The target is a DUF3168 domain-containing protein from Actinomycetes, possibly just one domain of it. The binder is a 120-residue nanobody.

Target: MNTAREPFAHDAVLVLDPDGDENAPGGAITVALCGSWTHEPPCPLAPHHTRVHRHGSEVVLRLLFAADPADEPRVRRLVDDVLARGWGDTPEGSRTTWQLIESGPSPVDFAEQDHAQRLTRS

Starting nanobody: DVQLVESGGGLVQAGGSLGLSCAASGTIIDGKIMGWYRQAPGKQREMVATSLFIGRTLYADSAKGRFTISRDNAKNTVYLQMNSLKPEDTAVYYCNYYSNTVVGPGKDYWGQGTQVTVSS

Folding the sequences together gives this model.
Amino acid sequence: MNTAREPFAHDAVLVLDPDGDENAPGGAITVALCGSWTHEPPCPLAPHHTRVHRHGSEVVLRLLFAADPADEPRVRRLVDDVLARGWGDTPEGSRTTWQLIESGPSPVDFAEQDHAQRLTRS
Amino acid sequence: DVQLVESGGGLVQAGGSLGLSCAASGTIIDGKIMGWYRQAPGKQREMVATSLFIGRTLYADSAKGRFTISRDNAKNTVYLQMNSLKPEDTAVYYCNYYSNTVVGPGKDYWGQGTQVTVSS
């Protein structure tokens, strides 16, 4: 059967600057995967969606992305590299910094299955 | 459905130790954020320990150095080892799974809790 894109998930835990924009890590991922903030959907390499959640003094970032399985390692490396870099800019040009605590692959959650399949068709 | 079942609570003297277990079903805990919370009478539920998705752990200040969270992915079970217990540790202890998804708000799943009572 034809299996061009499959869904994947990736998690990260970060410590943001207290005044930092919690959306900056997700934006940095989008720039790394798609080339710019202004890139219109779909992202050619990996259509994706990020969500950020505060948990205690940390921020938990979840990434759901669709990619050719052969590209999965490349996508994860780009994500890990930009998160390890420890900064991202807003479209307005202000910079948020953070410290990466953990990042790595995780399974797609059952609740995400419909969204994940939509990403594979983007 | 996700279910979390705690066990191991009981009565213990101050300075003693107690190990709690949380058996999970309806989800696989490997790669998930799991935690232990507690609620004393008249107080709000508070975080005690959290195990992040690949094994990094976080502790409340009141628990650092005395409590250890761990997991056994093969048994789908999370543990809380509590040492040097104090009367202030008396509470109902709850196992927690936090659903971290990209669709909608996050959701906490809770066990029914297990009572820990520390006598002086």

The site spans target strands carrying D11–V15, H49–L64 and I101–G104, a loop around P107 and D109, and a helix bearing E112 and H115. Numbering is sequential along each chain, and every edit is to the nanobody. Nothing here was made or tested; all structures and binding effects are predictions.

## Mutant 1: F53P

With F53P in CDR2, the modelled interface improves greatly. Phenylalanine lay across target D11, A12, V13, E102 and S103; proline touches D11 and V60. Two backbone hydrogen bonds to target E102 disappear, while binder K32 gains a salt bridge to target D109. Proline's constrained backbone may reseat the loop favorably. This becomes the working design.

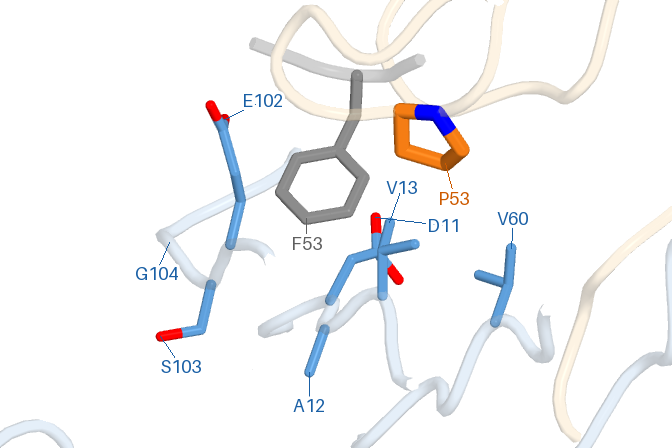
F53P, with the old side chain gray, the new one orange, and target residues including D11, V13 and V60 blue. Dashes in these pictures mark polar contacts in a single prediction; the text follows the consensus of the predictions, so the two can differ.

## Mutant 2: Y98F+G104L

Predicted binding is reduced by Y98F+G104L in CDR3. Phenylalanine keeps tyrosine's packing against target H53, but leucine only grazes target R51, losing glycine's backbone hydrogen bond. That bond may need glycine's flexibility, although the missing tyrosine hydroxyl could also matter. Neither edit stays.

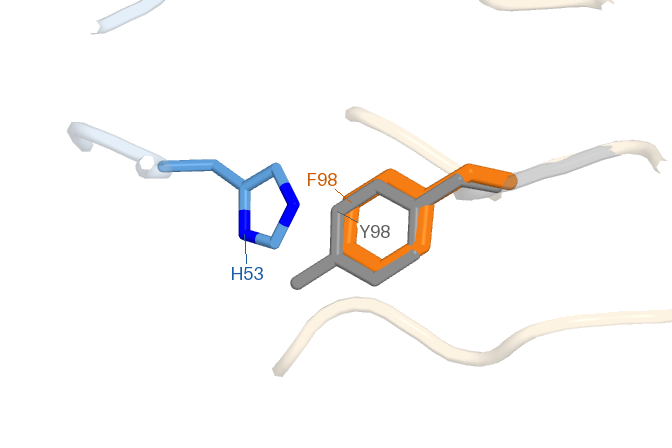
Y98F beside target H53.

## Mutant 3: L52N+R56N

L52N+R56N sharply reduces predicted binding, and no reliable pose emerges. In CDR2, leucine covered target V13, H55 and V60, while arginine lay against V13 and I101 and formed a salt bridge with E58. Two short, neutral amides probably cannot replace that nonpolar surface and charge. Both are discarded.

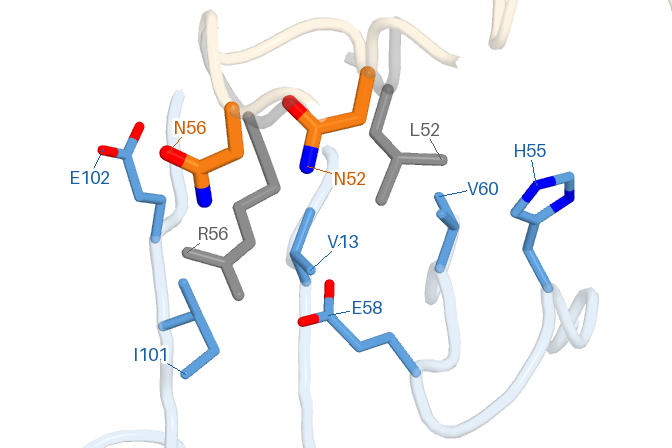
L52N+R56N laid onto the earlier pose, near target V13, H55, E58 and V60.

## Mutant 4: I29Y+I54L

The modelled interface improves with I29Y+I54L. In CDR1, position 29 had no consistent contact, whereas tyrosine reaches target D109 and F110. Leucine at 54 retains target E102, S103 and G104 and trades V13 for D11. Either the added aromatic surface or leucine's different branching could be responsible. Both join the working design.

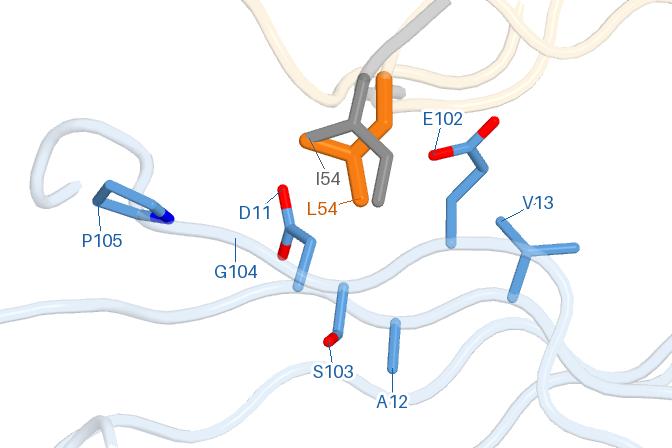
I54L among target D11, V13, E102, S103 and G104.

## Mutant 5: P53I

P53I makes the modelled interface deteriorate. Isoleucine keeps target D11 and gains a backbone hydrogen bond to E102 but leaves V60. Binder L52 also loses target V60, and binder T50 loses its hydrogen bond to target H55. Proline seems to position its neighbors better, and it stays.

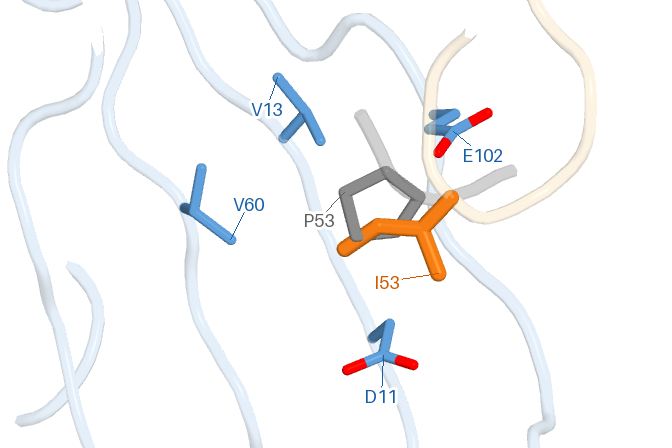
P53I near target D11, V60 and E102.

## Mutant 6: K32Y+T101Y

For K32Y+T101Y, predicted binding is greatly reduced, with no dependable pose. Binder K32 had no persistent contact by this stage, but T101 in CDR3 made a backbone hydrogen bond to target R51 and rested against D109 and E112. A large ring may crowd that spot, though either edit could be responsible. The working design stands.

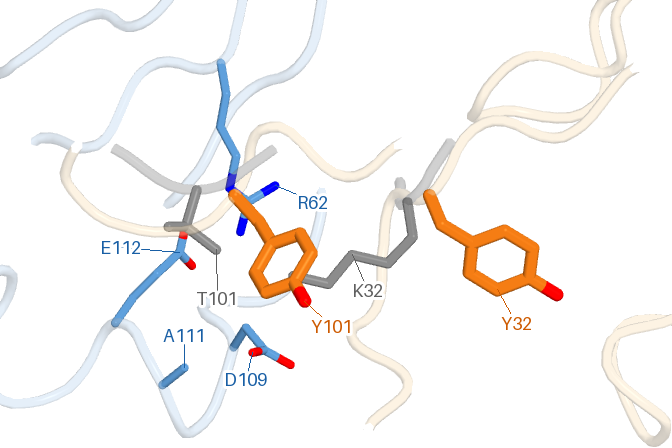
K32Y+T101Y with target R62, D109 and E112.

## Mutant 7: V102I

V102I leaves predicted binding essentially unchanged. Valine in CDR3 already nestles among target H49, T50, R51, R62, L64 and E112. Isoleucine adds H115 and shifts a backbone hydrogen bond from H49 to R51, while a few contacts elsewhere lapse. The extra carbon appears tolerated without benefit, so valine remains.

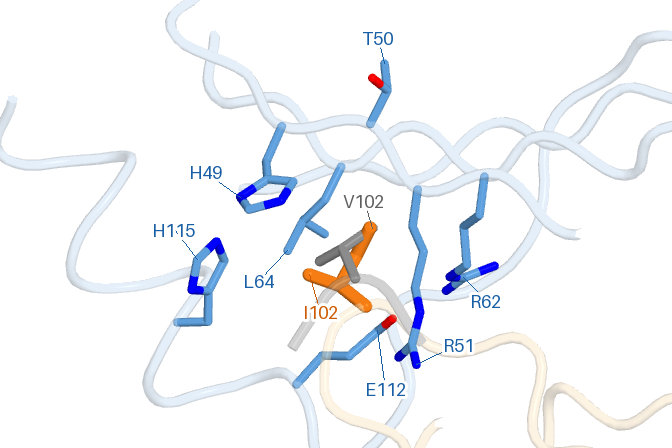
V102I surrounded by target H49, R51, R62, L64, E112 and H115.

## Mutant 8: D30S+N100L

Predicted binding is improved by D30S+N100L. In CDR1, aspartate rested on target P107; serine hydrogen-bonds to D109 through both backbone and side chain, and removes a negative charge near that acid. In CDR3, leucine packs against target R51, V60 and R62, which asparagine only brushed, plausibly exploiting the arginines' nonpolar stems. Both are carried forward, their separate contributions unknown.

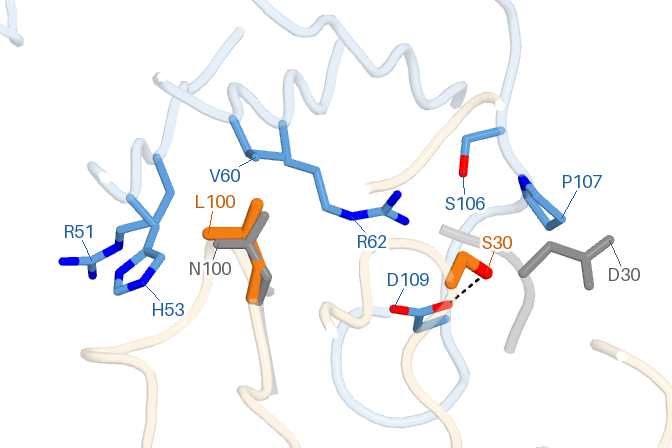
D30S+N100L with target R51, V60, R62, P107 and D109.

## Mutant 9: I33V+L100Q

With I33V+L100Q, the modelled interface deteriorates. The shorter valine in CDR1 touches target H55 in place of H53 and V60. Glutamine keeps target V60 and adds H53 but gives up R51 and R62. Thinner nonpolar cover over this strand surface is a likely cost, and the pair is dropped.

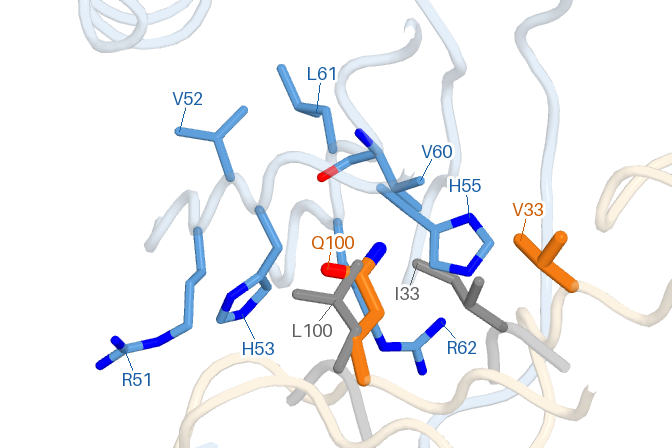
I33V+L100Q over target R51, H53, H55, V60 and R62.

## Mutant 10: I33N+T50N

I33N+T50N causes the modelled interface to deteriorate severely. Isoleucine's packing on target H53 and V60 and threonine's hydrogen bond to H55 give way to glancing contacts. The pose shifts, binder S30 releases target D109, and binder K32 approaches the like-charged target R62. Polarity alone evidently does not reproduce the earlier fit. Neither edit is kept.

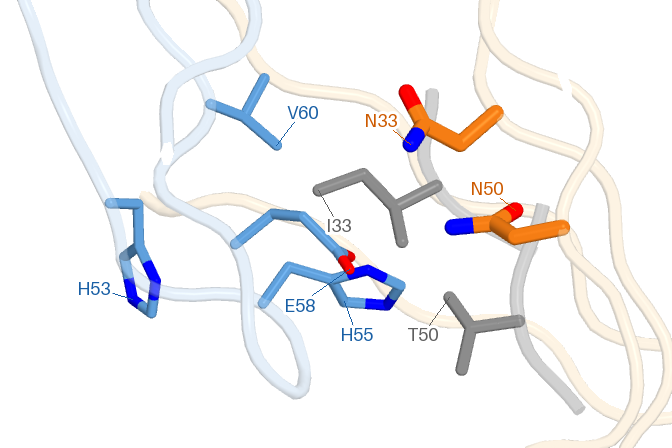
I33N+T50N near target H53, H55, E58 and V60.

## Mutant 11: Y98A

Y98A alone greatly reduces predicted binding. In the working design, tyrosine both packs against and hydrogen-bonds to target H53; alanine touches H55 instead. Binder I33 and T50 lose their respective holds on target H53 and H55, suggesting that the ring also supports neighboring contacts. Tyrosine stays.

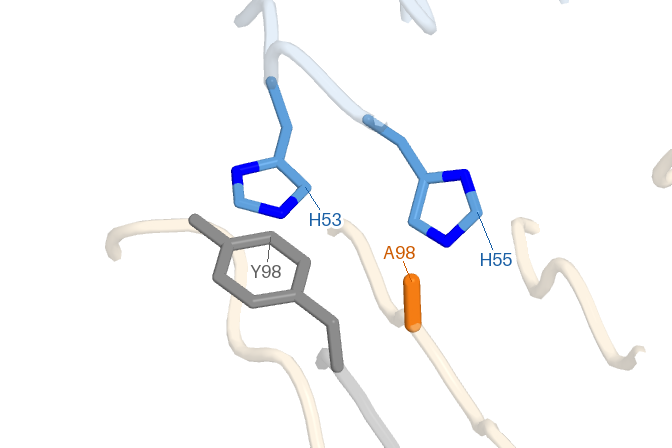
Y98A beside target H53 and H55.

## Mutant 12: S30T+T50I

Predicted binding is much reduced with S30T+T50I. Threonine at 30 preserves serine's bonds to target D109 and adds P107. Isoleucine at 50, lacking a hydroxyl, loses target H55 and merely skims E58, while binder L52 leaves target E58 and V60. Position 50 is the likelier cause, though it is not isolated. Both edits are dropped.

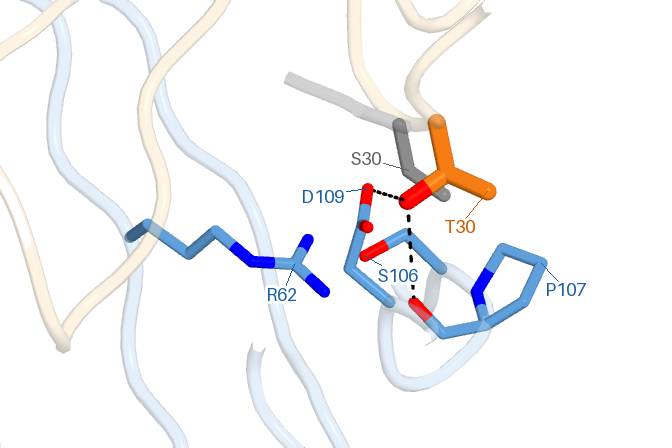
S30T near target P107 and D109.

## Mutant 13: L52W+P53Y

The modelled interface deteriorates markedly with L52W+P53Y. Tryptophan keeps target V13 and V60 but loses E58. Tyrosine meets target S106 and P107 instead of proline's partner V60, and binder I33 loses target H53 and V60. Two large rings probably force CDR2 to sit differently, and neither is adopted.

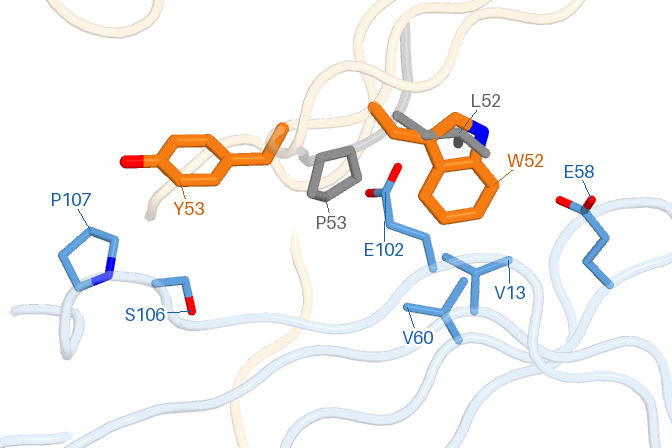
L52W+P53Y, with the old binder laid onto the new pose, near target V13, V60, S106 and P107.

## Mutant 14: L54G

L54G brings a large reduction in predicted binding. Leucine lay against target D11, E102 and S103, whereas glycine makes no lasting contact. Binder L52 and R56 also lose packing, so removing the side chain may loosen CDR2 more widely. Leucine is retained.

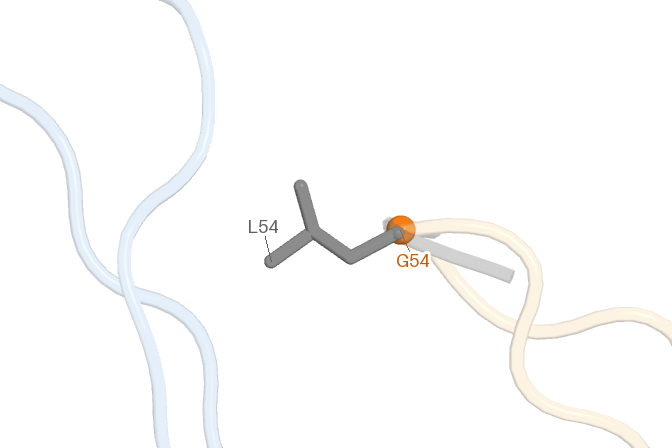
L54G, with the old binder laid onto the new pose and no target residue close enough to draw.

## Mutant 15: L58W

Under L58W, the modelled interface deteriorates substantially. Tryptophan in CDR2 keeps leucine's packing on target E58, adds a hydrogen bond to it and reaches I101. Yet binder I33 loses target H53, and binder T50 loses target H55. The ring's local gains may come at the expense of the wider fit, so leucine remains.

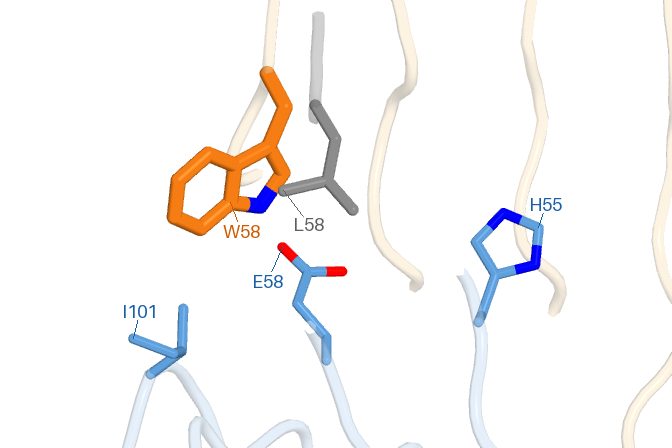
L58W near target H55, E58 and I101.

## What the predictions favor

The best design is mutant 8, carrying I29Y+D30S+F53P+I54L+N100L. Its interface is confidently modelled, and its predicted binding is greatly improved over the start.

Final nanobody: DVQLVESGGGLVQAGGSLGLSCAASGTIYSGKIMGWYRQAPGKQREMVATSLPLGRTLYADSAKGRFTISRDNAKNTVYLQMNSLKPEDTAVYYCNYYSLTVVGPGKDYWGQGTQVTVSS

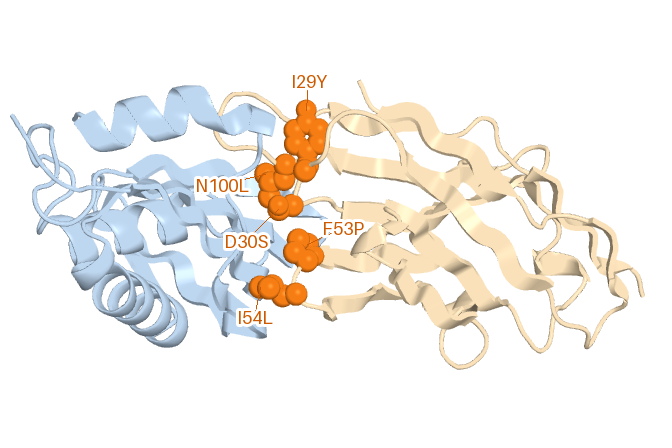
The final complex, with the target pale blue, the binder pale orange and the changed side chains as orange spheres.

On the target's strands, the predictions favor moderately sized nonpolar side chains. Binder I33, L52, P53 and L100 converge on target V60, L54 covers target D11, E102 and S103, and L58 rests on target E58. Binder position 102 accepts valine or isoleucine between the strands and helix, where V103 also packs.

Polar groups suit particular partners: binder S30 with target D109, T50 with H55, R56 with E58, Y98 with H53, and T101 with E112. Binder G104 bonds to target R51 through its backbone. Binder Y29 has no steady final contact, so its value is uncertain.

The predictions argue against stripping the side chain from binder 54 or 98, and against tryptophan at 58. Paired edits also caution against amides at the nonpolar positions and large rings at 52, 53 or 101. Extra backbone bonds to target E102 repeatedly accompany poorer designs; the predictions favor preserving the fit around target H53, H55 and V60.